# Reading a minibinder's interface with a Ner winged helix domain

The starting design is a 64-residue minibinder that rests its first and third helices against a helix of the target, the Ner winged helix-turn-helix DNA-binding domain-containing protein of Methylobrevis pamukkalensis.

Starting design: SNANPSPAERERLMLRAVRHLSRAIKRGFSLDEIRRIIDRIVRRHPALRPFLAPLLQAAEPHFQ

Target: MVDMQTKTLTPQIPEKPAERRAWIKFQLELRGTTFTGLAAELGVTLQAVSNTAFGRPNNRVEARLAQEIGVPQAALFSEHFDSNGQRIRALSARRRHVTPSTPTHNVEFPEAC

In silico complex, binder last:
């Protein structure tokens, strides 16, 4: 038996990154839009939208995806928010500003997650 | 392939299911017909069951 509705009061959004990205794609297709279309509207690359749908932190793109689908951003990307519903800002602060003297100092984060 | 596809193959199968179901819904398939399609996909690819249930839920407003 499929137990879609027993866990939470929120929509049944997949938690695994690849499943969630495919689910987001489905929602957009039903509404007549695409990752490419949203990327153009936001002025970002297609890869930025696709990676954000996979779970890479990006507040602007996340908010737009959630808006297009009609769900709360914190429900769509729950791993980016704490138990109080506040965005975890440290996700973007992983860049190398801490100790520039190490062999890997000043390395920008190539990808989140 | 087998019952436990690689993560990459699983994602390809999920996207294929997304396209197939989107087309069926837009062509006017009933909710019962969509459920039958999903049942067939799950029988062939049991690993997709956790994904396909939320996909069906997301589709239901389009049948209202």
């Amino acid at each position: 038996m499929v137990d879609m509705q027993t866990k939470t009061l929120t929509p049944q959004i997949p938690e695994k990154p690849a499943e969630r990205r495919a689910w987001i794609k489905f929602q957009l297709e039903l509404r007549g839009t695409t990752f490419t279309g949203l990327a153009a509207e936001l002025g970002v690359t297609l890869q930025a939208v696709s990676n954000t749908a996979f779970g890479r932190p990006n507040n602007r793109v996340e908010a737009r995806l959630a808006q297009e689908i009609g769900v709360p951003q914190a429900a769509l990307f729950s791993e980016h928010f704490d138990s109080n519903g506040q965005r975890i800002r440290a996700l973007s602060a992983r860049r190398r500003h801490v100790t520039p003297s190490t062999p890997t100092h000043n390395v920008e984060f190539p990808e989140a997650c | 392939s087998n019952a436990n596809p690689s993560p990459a193959e699983r994602e390809r199968l999920m996207l294929r299911a997304v396209r197939h179901l989107s087309r069926a819904i837009k062509r006017g398939f009933s909710l019962d017909e969509i459920r039958r399609i999903i049942d067939r996909i799950v029988r062939r690819h049991p690993a997709l069951r956790p994904f396909l249930a939320p996909l069906l839920q997301a589709a239901e407003p389009h049948f209202q």

Binder Val18, Ile25, Leu55, Ala58 and Ala59 gather around target Phe26, while binder Arg10 and Glu11 form salt bridges with target Glu19 and Arg21, respectively. All structures and binding outcomes here are computed predictions, untested by experiment.

Substitutions are always in the binder. Each trial modifies the working design, the best so far, and is compared with it.

## The two contact helices

Problem: Binder Phe51 touches target Glu19, Ala22 and Trp23; binder Ala58 touches target Phe26. Would you expect p.Phe51His/p.Ala58Phe to help engagement?

Solution: No, it is predicted to hinder engagement. In a different pose, His51 hydrogen-bonds to target Glu19 and Phe58 meets target Pro11. Losing the original nonpolar packing may be the cost.

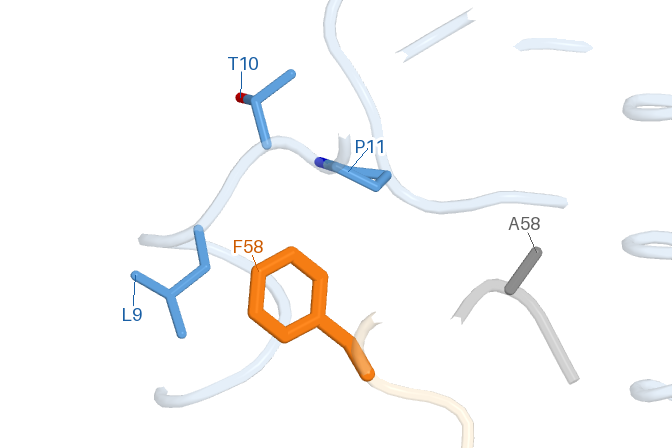
Substitution p.Ala58Phe (old side chain gray, new orange) near target Leu9, Thr10 and Pro11 (blue), with the old binder overlaid on the new pose. Throughout, dashed lines are the polar contacts of just the one model drawn; the discussion ignores those that don't recur across predictions.

Problem: Binder Met14 contacts target Ala18 and Glu19, Arg19 grazes target Glu29, and Ala58 meets target Phe26. Would p.Met14Glu/p.Arg19Tyr/p.Ala58Leu be an upgrade?

Solution: No, the prediction is a wash, so it is not adopted. The pose shifts, and Tyr19 finds no lasting partner. Leu58 packs against target Leu9 and Pro11, perhaps offsetting repulsion between Glu14 and target Glu19.

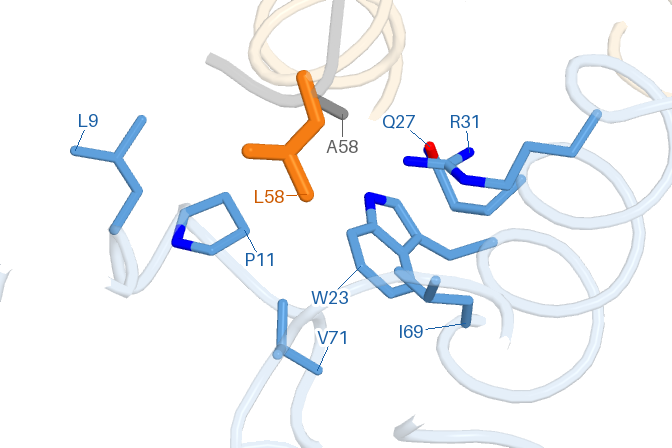
Substitution p.Ala58Leu near target Leu9, Pro11, Trp23 and Gln27.

Problem: Binder Pro54 skims target Gln12 and Trp23, Leu55 contacts target Trp23 and Phe26, and His62 meets target Leu30. Which way does p.Pro54Ile/p.Leu55Trp/p.His62Trp shift affinity?

Solution: Predicted affinity drops sharply. No reliable pose emerges, so crowding by the tryptophans is only a guess.

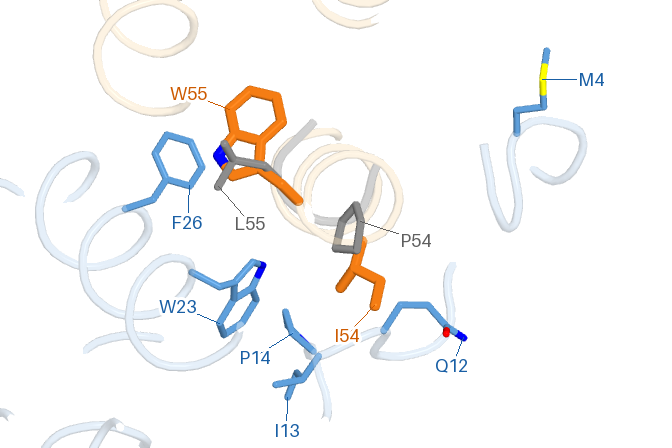
Substitutions p.Pro54Ile/p.Leu55Trp near target Gln12, Trp23 and Phe26.

Problem: Binder Lys26 hydrogen-bonds to the backbone of target Glu29, and Ala58 touches target Phe26. Should you worry about p.Lys26Glu/p.Ala58Val?

Solution: Yes, binding is predicted to worsen greatly, and the pose is uncertain. Glutamate cannot donate lysine's hydrogen bond and may repel target Glu29, though valine could also contribute.

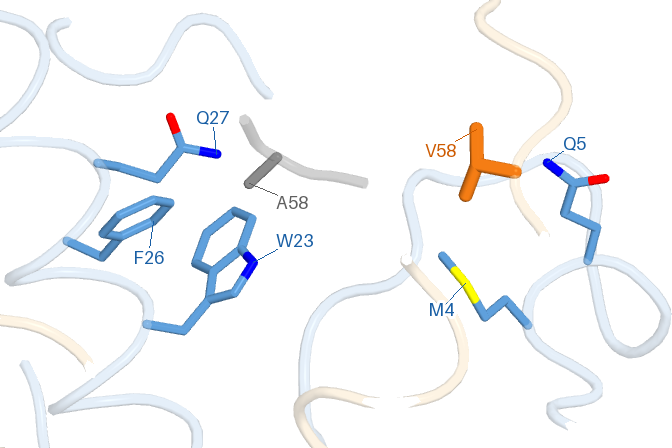
Substitution p.Ala58Val, overlaid on the earlier pose, near target Trp23, Phe26 and Gln27.

Problem: Binder Ser22 hydrogen-bonds to target Glu29, and binder Lys26 to that residue's backbone. Does p.Ser22Ala/p.Lys26Arg outperform the working design?

Solution: Yes, by a wide predicted margin, and it becomes the working design. In a shifted pose, binder Ala22 nestles against target Phe26, Glu29 and Leu30, and Arg26 against target Leu30. Close packing may suit this largely nonpolar patch better than hydrogen bonds, but neither substitution can be credited alone.

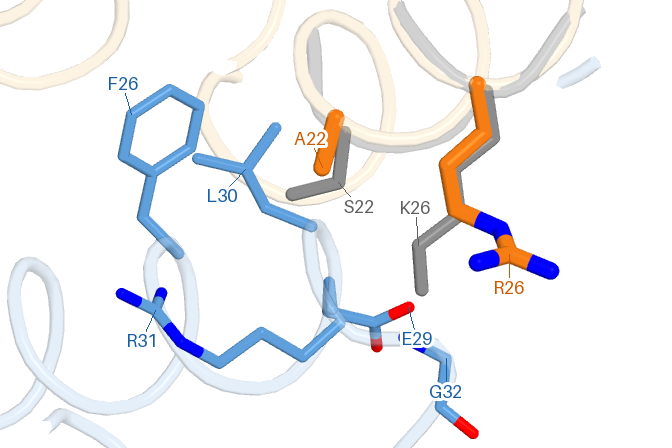
Substitutions p.Ser22Ala/p.Lys26Arg near target Phe26, Glu29 and Leu30, with the old binder overlaid on the new pose.

## Around target Trp23 and the neighboring loop

Problem: Binder Arg26 rests on target Leu30, and Phe51 on target Glu19, Ala22 and Trp23. Keep or toss p.Arg26Ile/p.Phe51Trp?

Solution: Toss; predicted binding is much worse. The pose shifts, and Ile26 still reaches target Leu30, but Trp51 misses target Trp23. The larger ring may fit poorly, and the lost positive charge may also matter.

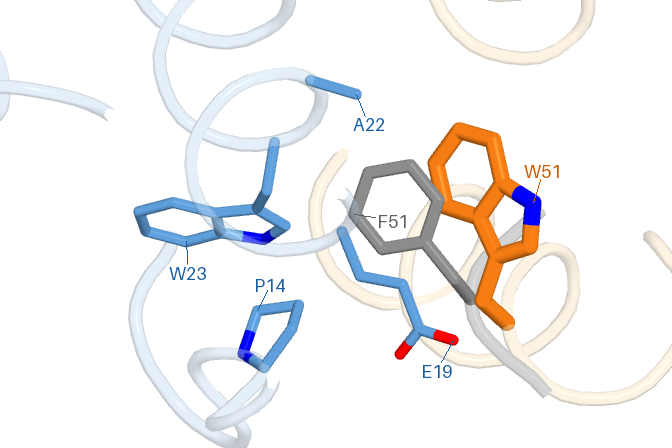
Substitution p.Phe51Trp near target Pro14, Glu19, Ala22 and Trp23.

Problem: Binder Arg16 has no stable contact, while Phe51 spans target Glu19, Ala22 and Trp23. Would you expect p.Arg16Gln/p.Phe51Leu to help?

Solution: No, it is expected to hinder engagement severely. In a shifted pose, Leu51 retains only target Glu19. Binder Gln16 remains out of contact, making the missing ring the likelier cause.

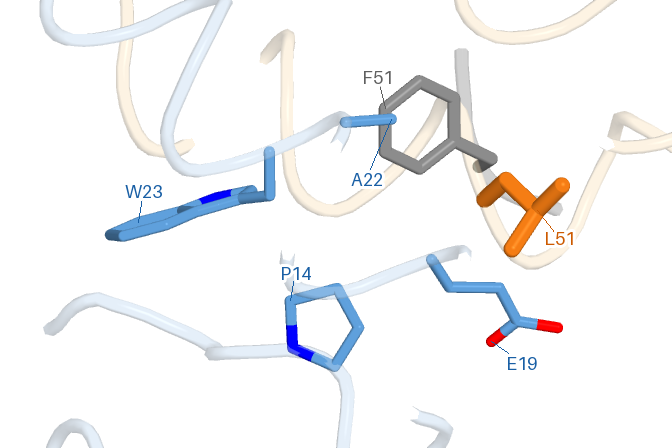
Substitution p.Phe51Leu near target Pro14, Glu19, Ala22 and Trp23.

Problem: Binder Arg19 lies near the like-charged target Lys25, Pro54 lacks a steady partner, and Gln57 brushes target Leu9. Suppose you swap in p.Arg19Ala/p.Pro54Phe/p.Gln57Asn: is that an upgrade?

Solution: Yes, a predicted upgrade, and it is carried forward. As the pose shifts, Phe54 covers target Gln12, Ile13 and Pro14, Asn57 hydrogen-bonds to the backbone of target Gln12, and Ala19 grazes target Glu29. Gripping the loop and relieving repulsion plausibly outweigh packing lost at target Leu30 and Arg31.

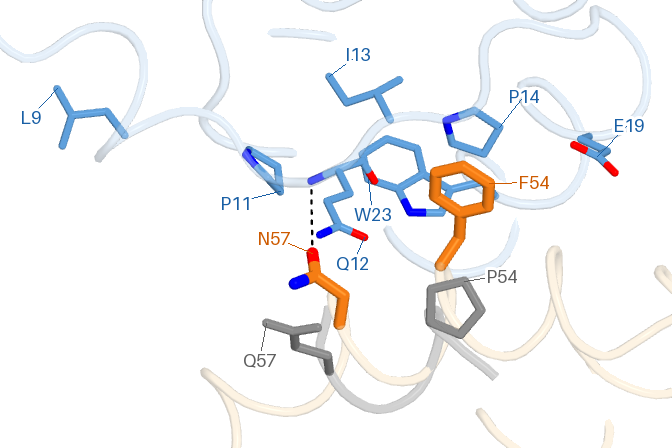
Substitutions p.Pro54Phe/p.Gln57Asn near target Pro11, Gln12, Ile13 and Pro14.

Problem: Binder Arg26 now only skims target Glu29 through Gly32, while Leu55 contacts target Trp23 and Phe26. Which way does p.Arg26Tyr/p.Leu55Phe move affinity?

Solution: Steeply downward, by prediction. There is no trustworthy pose to explain why, though phenylalanine may be too bulky beside the target's rings.

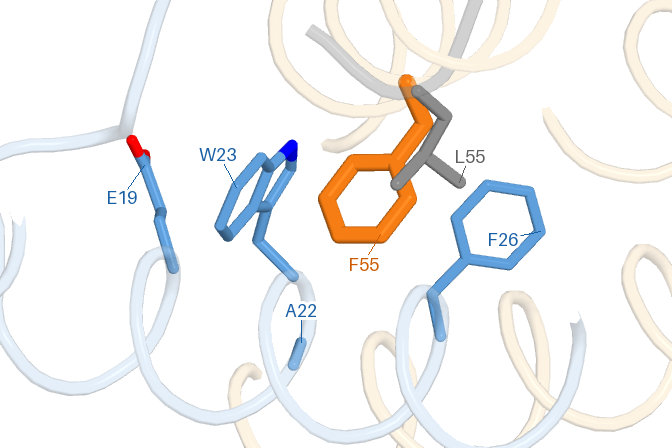
Substitution p.Leu55Phe near target Glu19, Ala22, Trp23 and Phe26.

Problem: Binder Phe51 contacts target Glu19, Ala22 and Trp23, and Phe54 covers target Gln12 through Pro14. Is p.Phe51Leu/p.Phe54Arg cause for worry?

Solution: Yes, binding is predicted to worsen. Leu51 merely brushes target Ala22, and Arg54 hardly reaches target Gln12 and Pro14. Both sites probably miss their broad aromatic surfaces.

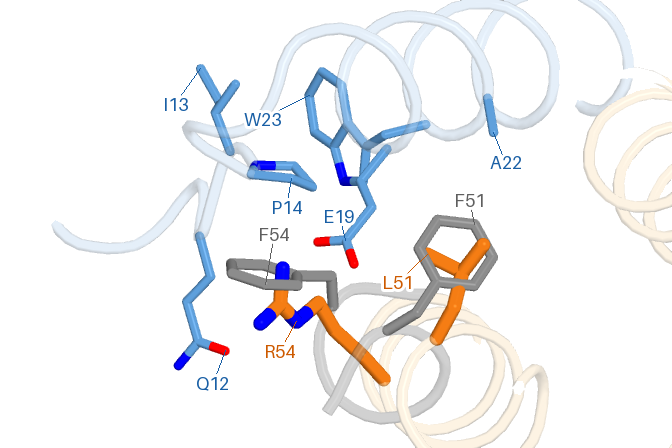
Substitutions p.Phe51Leu/p.Phe54Arg near target Gln12, Pro14, Ala22 and Trp23.

## Around target Phe26 and Leu30

Problem: Binder Leu21 grazes target Phe26, Arg26 skims target Glu29 through Gly32, and Leu55 contacts target Trp23 and Phe26. Does p.Leu21Ala/p.Arg26Leu/p.Leu55Phe outperform the working design?

Solution: No, it is predicted to underperform badly. No dependable pose reveals the cause, but changing positions 26 and 55 together again accompanies a large loss.

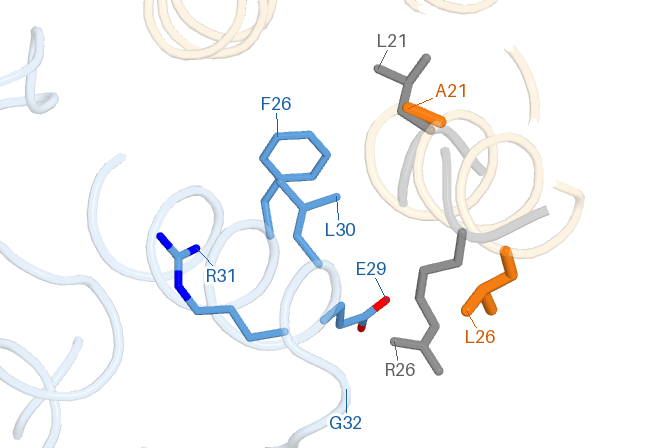
Substitutions p.Leu21Ala/p.Arg26Leu, overlaid on the earlier pose, near target Phe26, Glu29 and Leu30.

Problem: Binder Arg26 lightly touches target Glu29 through Gly32, and Ala59 rests on target Phe26. Keep or toss p.Arg26Gln/p.Ala59Asn?

Solution: Toss; modelled binding worsens greatly. Gln26 hydrogen-bonds to the backbone of target Glu29 and Asn59 to target Gln27, while Ala58 loses target Phe26. The new bonds apparently fail to repay the lost charge or packing.

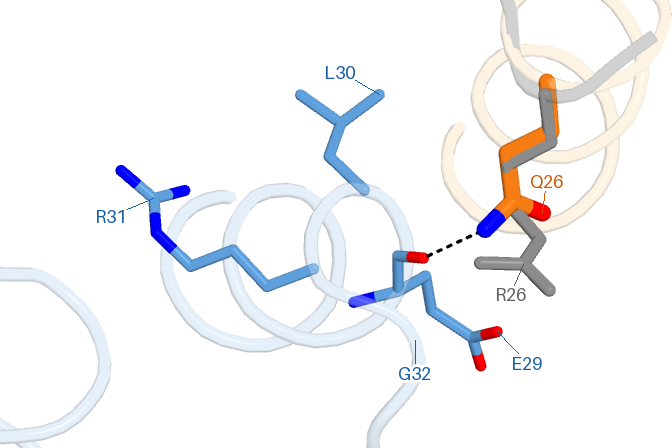
Substitution p.Arg26Gln near target Glu29, Leu30, Arg31 and Gly32.

Problem: Binder Ile25 contacts target Phe26 and Leu30, while binder Pro61 has no stable partner. Would you expect p.Ile25Val/p.Pro61Ile to help?

Solution: Yes, it is predicted to help, and it becomes the working design. Val25 keeps target Leu30, and Ile61 packs against target Leu9 and Pro11. Binder Leu21 now rests on target Phe26, and Arg26 forms a salt bridge with target Glu29. Added nonpolar contact with the loop may contribute, though the two substitutions are not tested separately.

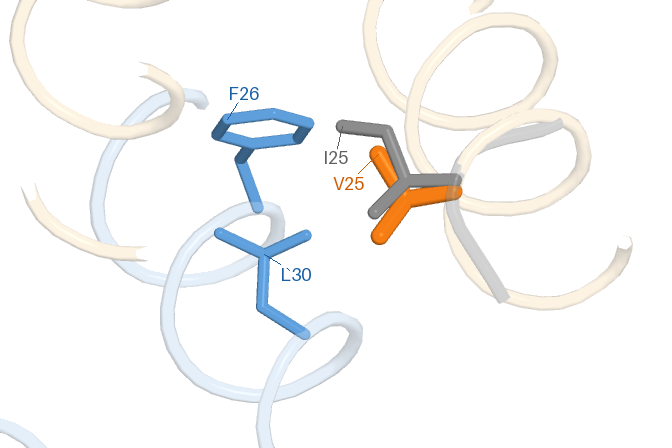
Substitution p.Ile25Val near target Phe26 and Leu30.

## Across the target's loop and helix face

Problem: Binder Leu21 meets target Phe26, and Phe51 meets target Glu19, Ala22 and Trp23. Binder Asn57 packs against target Pro11 and Gln12 and hydrogen-bonds to the target backbone at Thr10 and Gln12. Would p.Leu21Gln/p.Phe51Thr/p.Asn57His be an upgrade?

Solution: No, it is a major predicted downgrade, with no convincing pose. Making two nonpolar contacts polar while altering a backbone-binding residue may remove too much support.

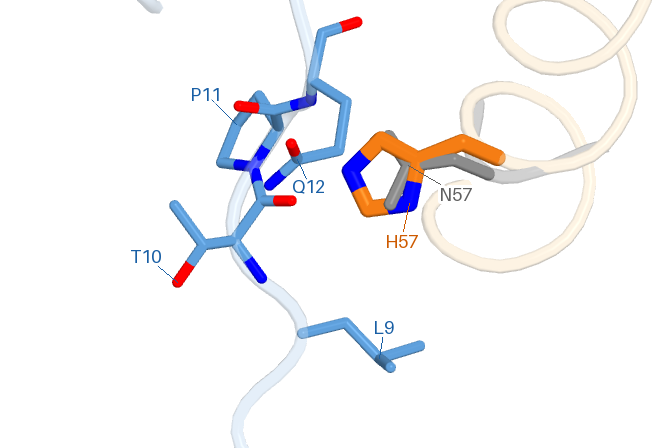
Substitution p.Asn57His, overlaid on the earlier pose, near target Leu9 through Gln12.

Problem: Binder Phe54 covers target Gln12 through Pro14, and Gln64 contacts target Leu9. Which way does p.Phe54Tyr/p.Gln64Ala shift affinity?

Solution: Neither way; predicted affinity is similar, and the working design stays. Tyr54 keeps the same partners, suggesting either ring serves, while Ala64 only grazes target Leu9.

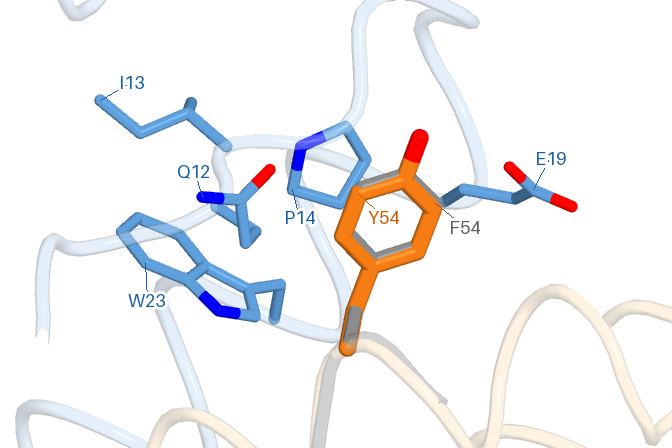
Substitution p.Phe54Tyr near target Gln12, Ile13 and Pro14.

Problem: Binder Val18 contacts target Ala22, Lys25 and Phe26, and Gln64 meets target Leu9. Should p.Val18Phe/p.Gln64Met worry you?

Solution: No, predicted binding is about the same, and the working design stands. Phe18 keeps valine's partners, and Met64 brushes target Thr6 and Leu9. Gains and losses elsewhere along the first helix may cancel.

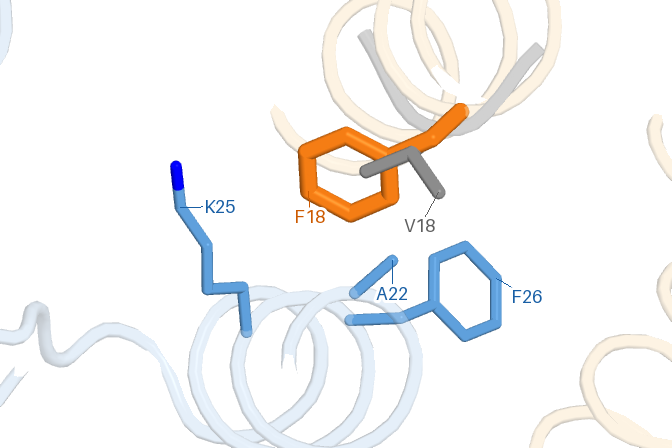
Substitution p.Val18Phe near target Ala22, Lys25 and Phe26, with the old binder overlaid on the new pose.

Problem: Binder Val18, Leu55 and Ala58 all touch target Phe26; Val18 also meets target Ala22 and Lys25, and Leu55 meets target Trp23. Does p.Val18Glu/p.Leu55Phe/p.Ala58Tyr outperform the working design?

Solution: No, its computed binding is far weaker. The pose shifts, Phe55 retains both target rings, and Tyr58 reaches target Pro11, Ile13, Trp23 and Val71. However, binder Glu18 and Ala22 lack packing against target Phe26, suggesting that added charge and bulk disturb the central fit.

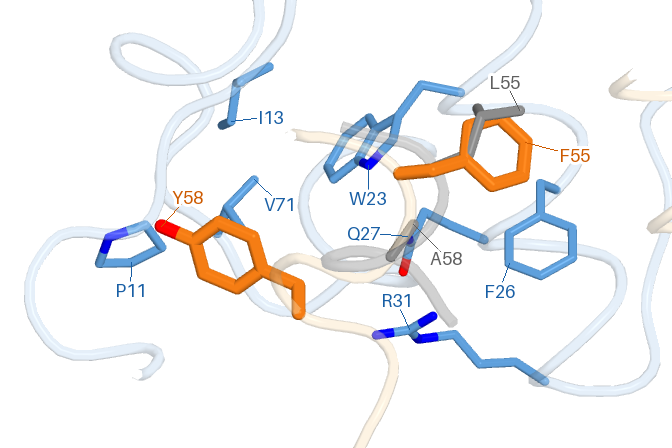
Substitutions p.Leu55Phe/p.Ala58Tyr near target Pro11, Trp23 and Phe26, with the old binder overlaid on the new pose.

Problem: Binder Met14 rests on target Ala18 and Glu19, and Ile61 on target Leu9 and Pro11. Keep or toss p.Met14Ala/p.Ile61Val?

Solution: Either; predicted binding hardly changes, so the working design is retained. Ala14 grazes target Ala22, Val61 keeps target Leu9, and binder Arg10 loses its salt bridge. A new hydrogen bond from Gln64 to the backbone of target Leu9 may compensate.

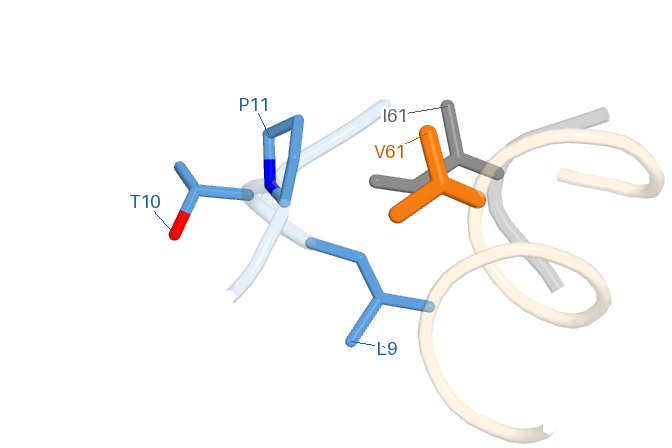
Substitution p.Ile61Val near target Leu9, Thr10 and Pro11.

## The whole interface

The best design carries p.Arg19Ala/p.Ser22Ala/p.Ile25Val/p.Lys26Arg/p.Pro54Phe/p.Gln57Asn/p.Pro61Ile. Its interface is modelled with confidence, and its predicted binding is far better than the starting design's.

Final design: SNANPSPAERERLMLRAVAHLARAVRRGFSLDEIRRIIDRIVRRHPALRPFLAFLLNAAEIHFQ

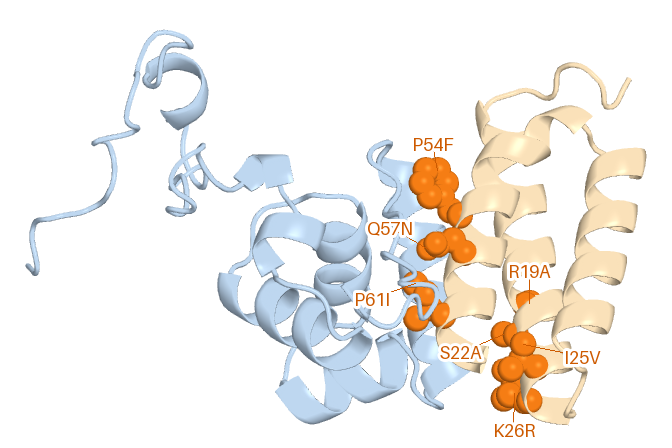
The final complex, with the target pale blue, the binder pale orange, and side chains that differ from the start as orange spheres.

The predictions favor a nonpolar surface over target Trp23, Phe26 and Leu30, supplied by binder Val18, Leu21, Ala22, Val25, Phe51, Leu55 and Ala58. They also favor holding the target loop from Leu9 to Pro14 with an aromatic ring at binder position 54, a backbone-binding asparagine at 57 and a branched nonpolar side chain at 61. At the edge, binder Arg26 complements target Glu29. Binder positions 14 and 64 appear tolerant, and 18 accepts phenylalanine.

The predictions disfavor replacing binder Phe51, putting an aromatic ring at 55 or removing the positive charge at 26. Every variant doing so fares worse, although each also carries other substitutions, so these are consistent patterns rather than isolated effects.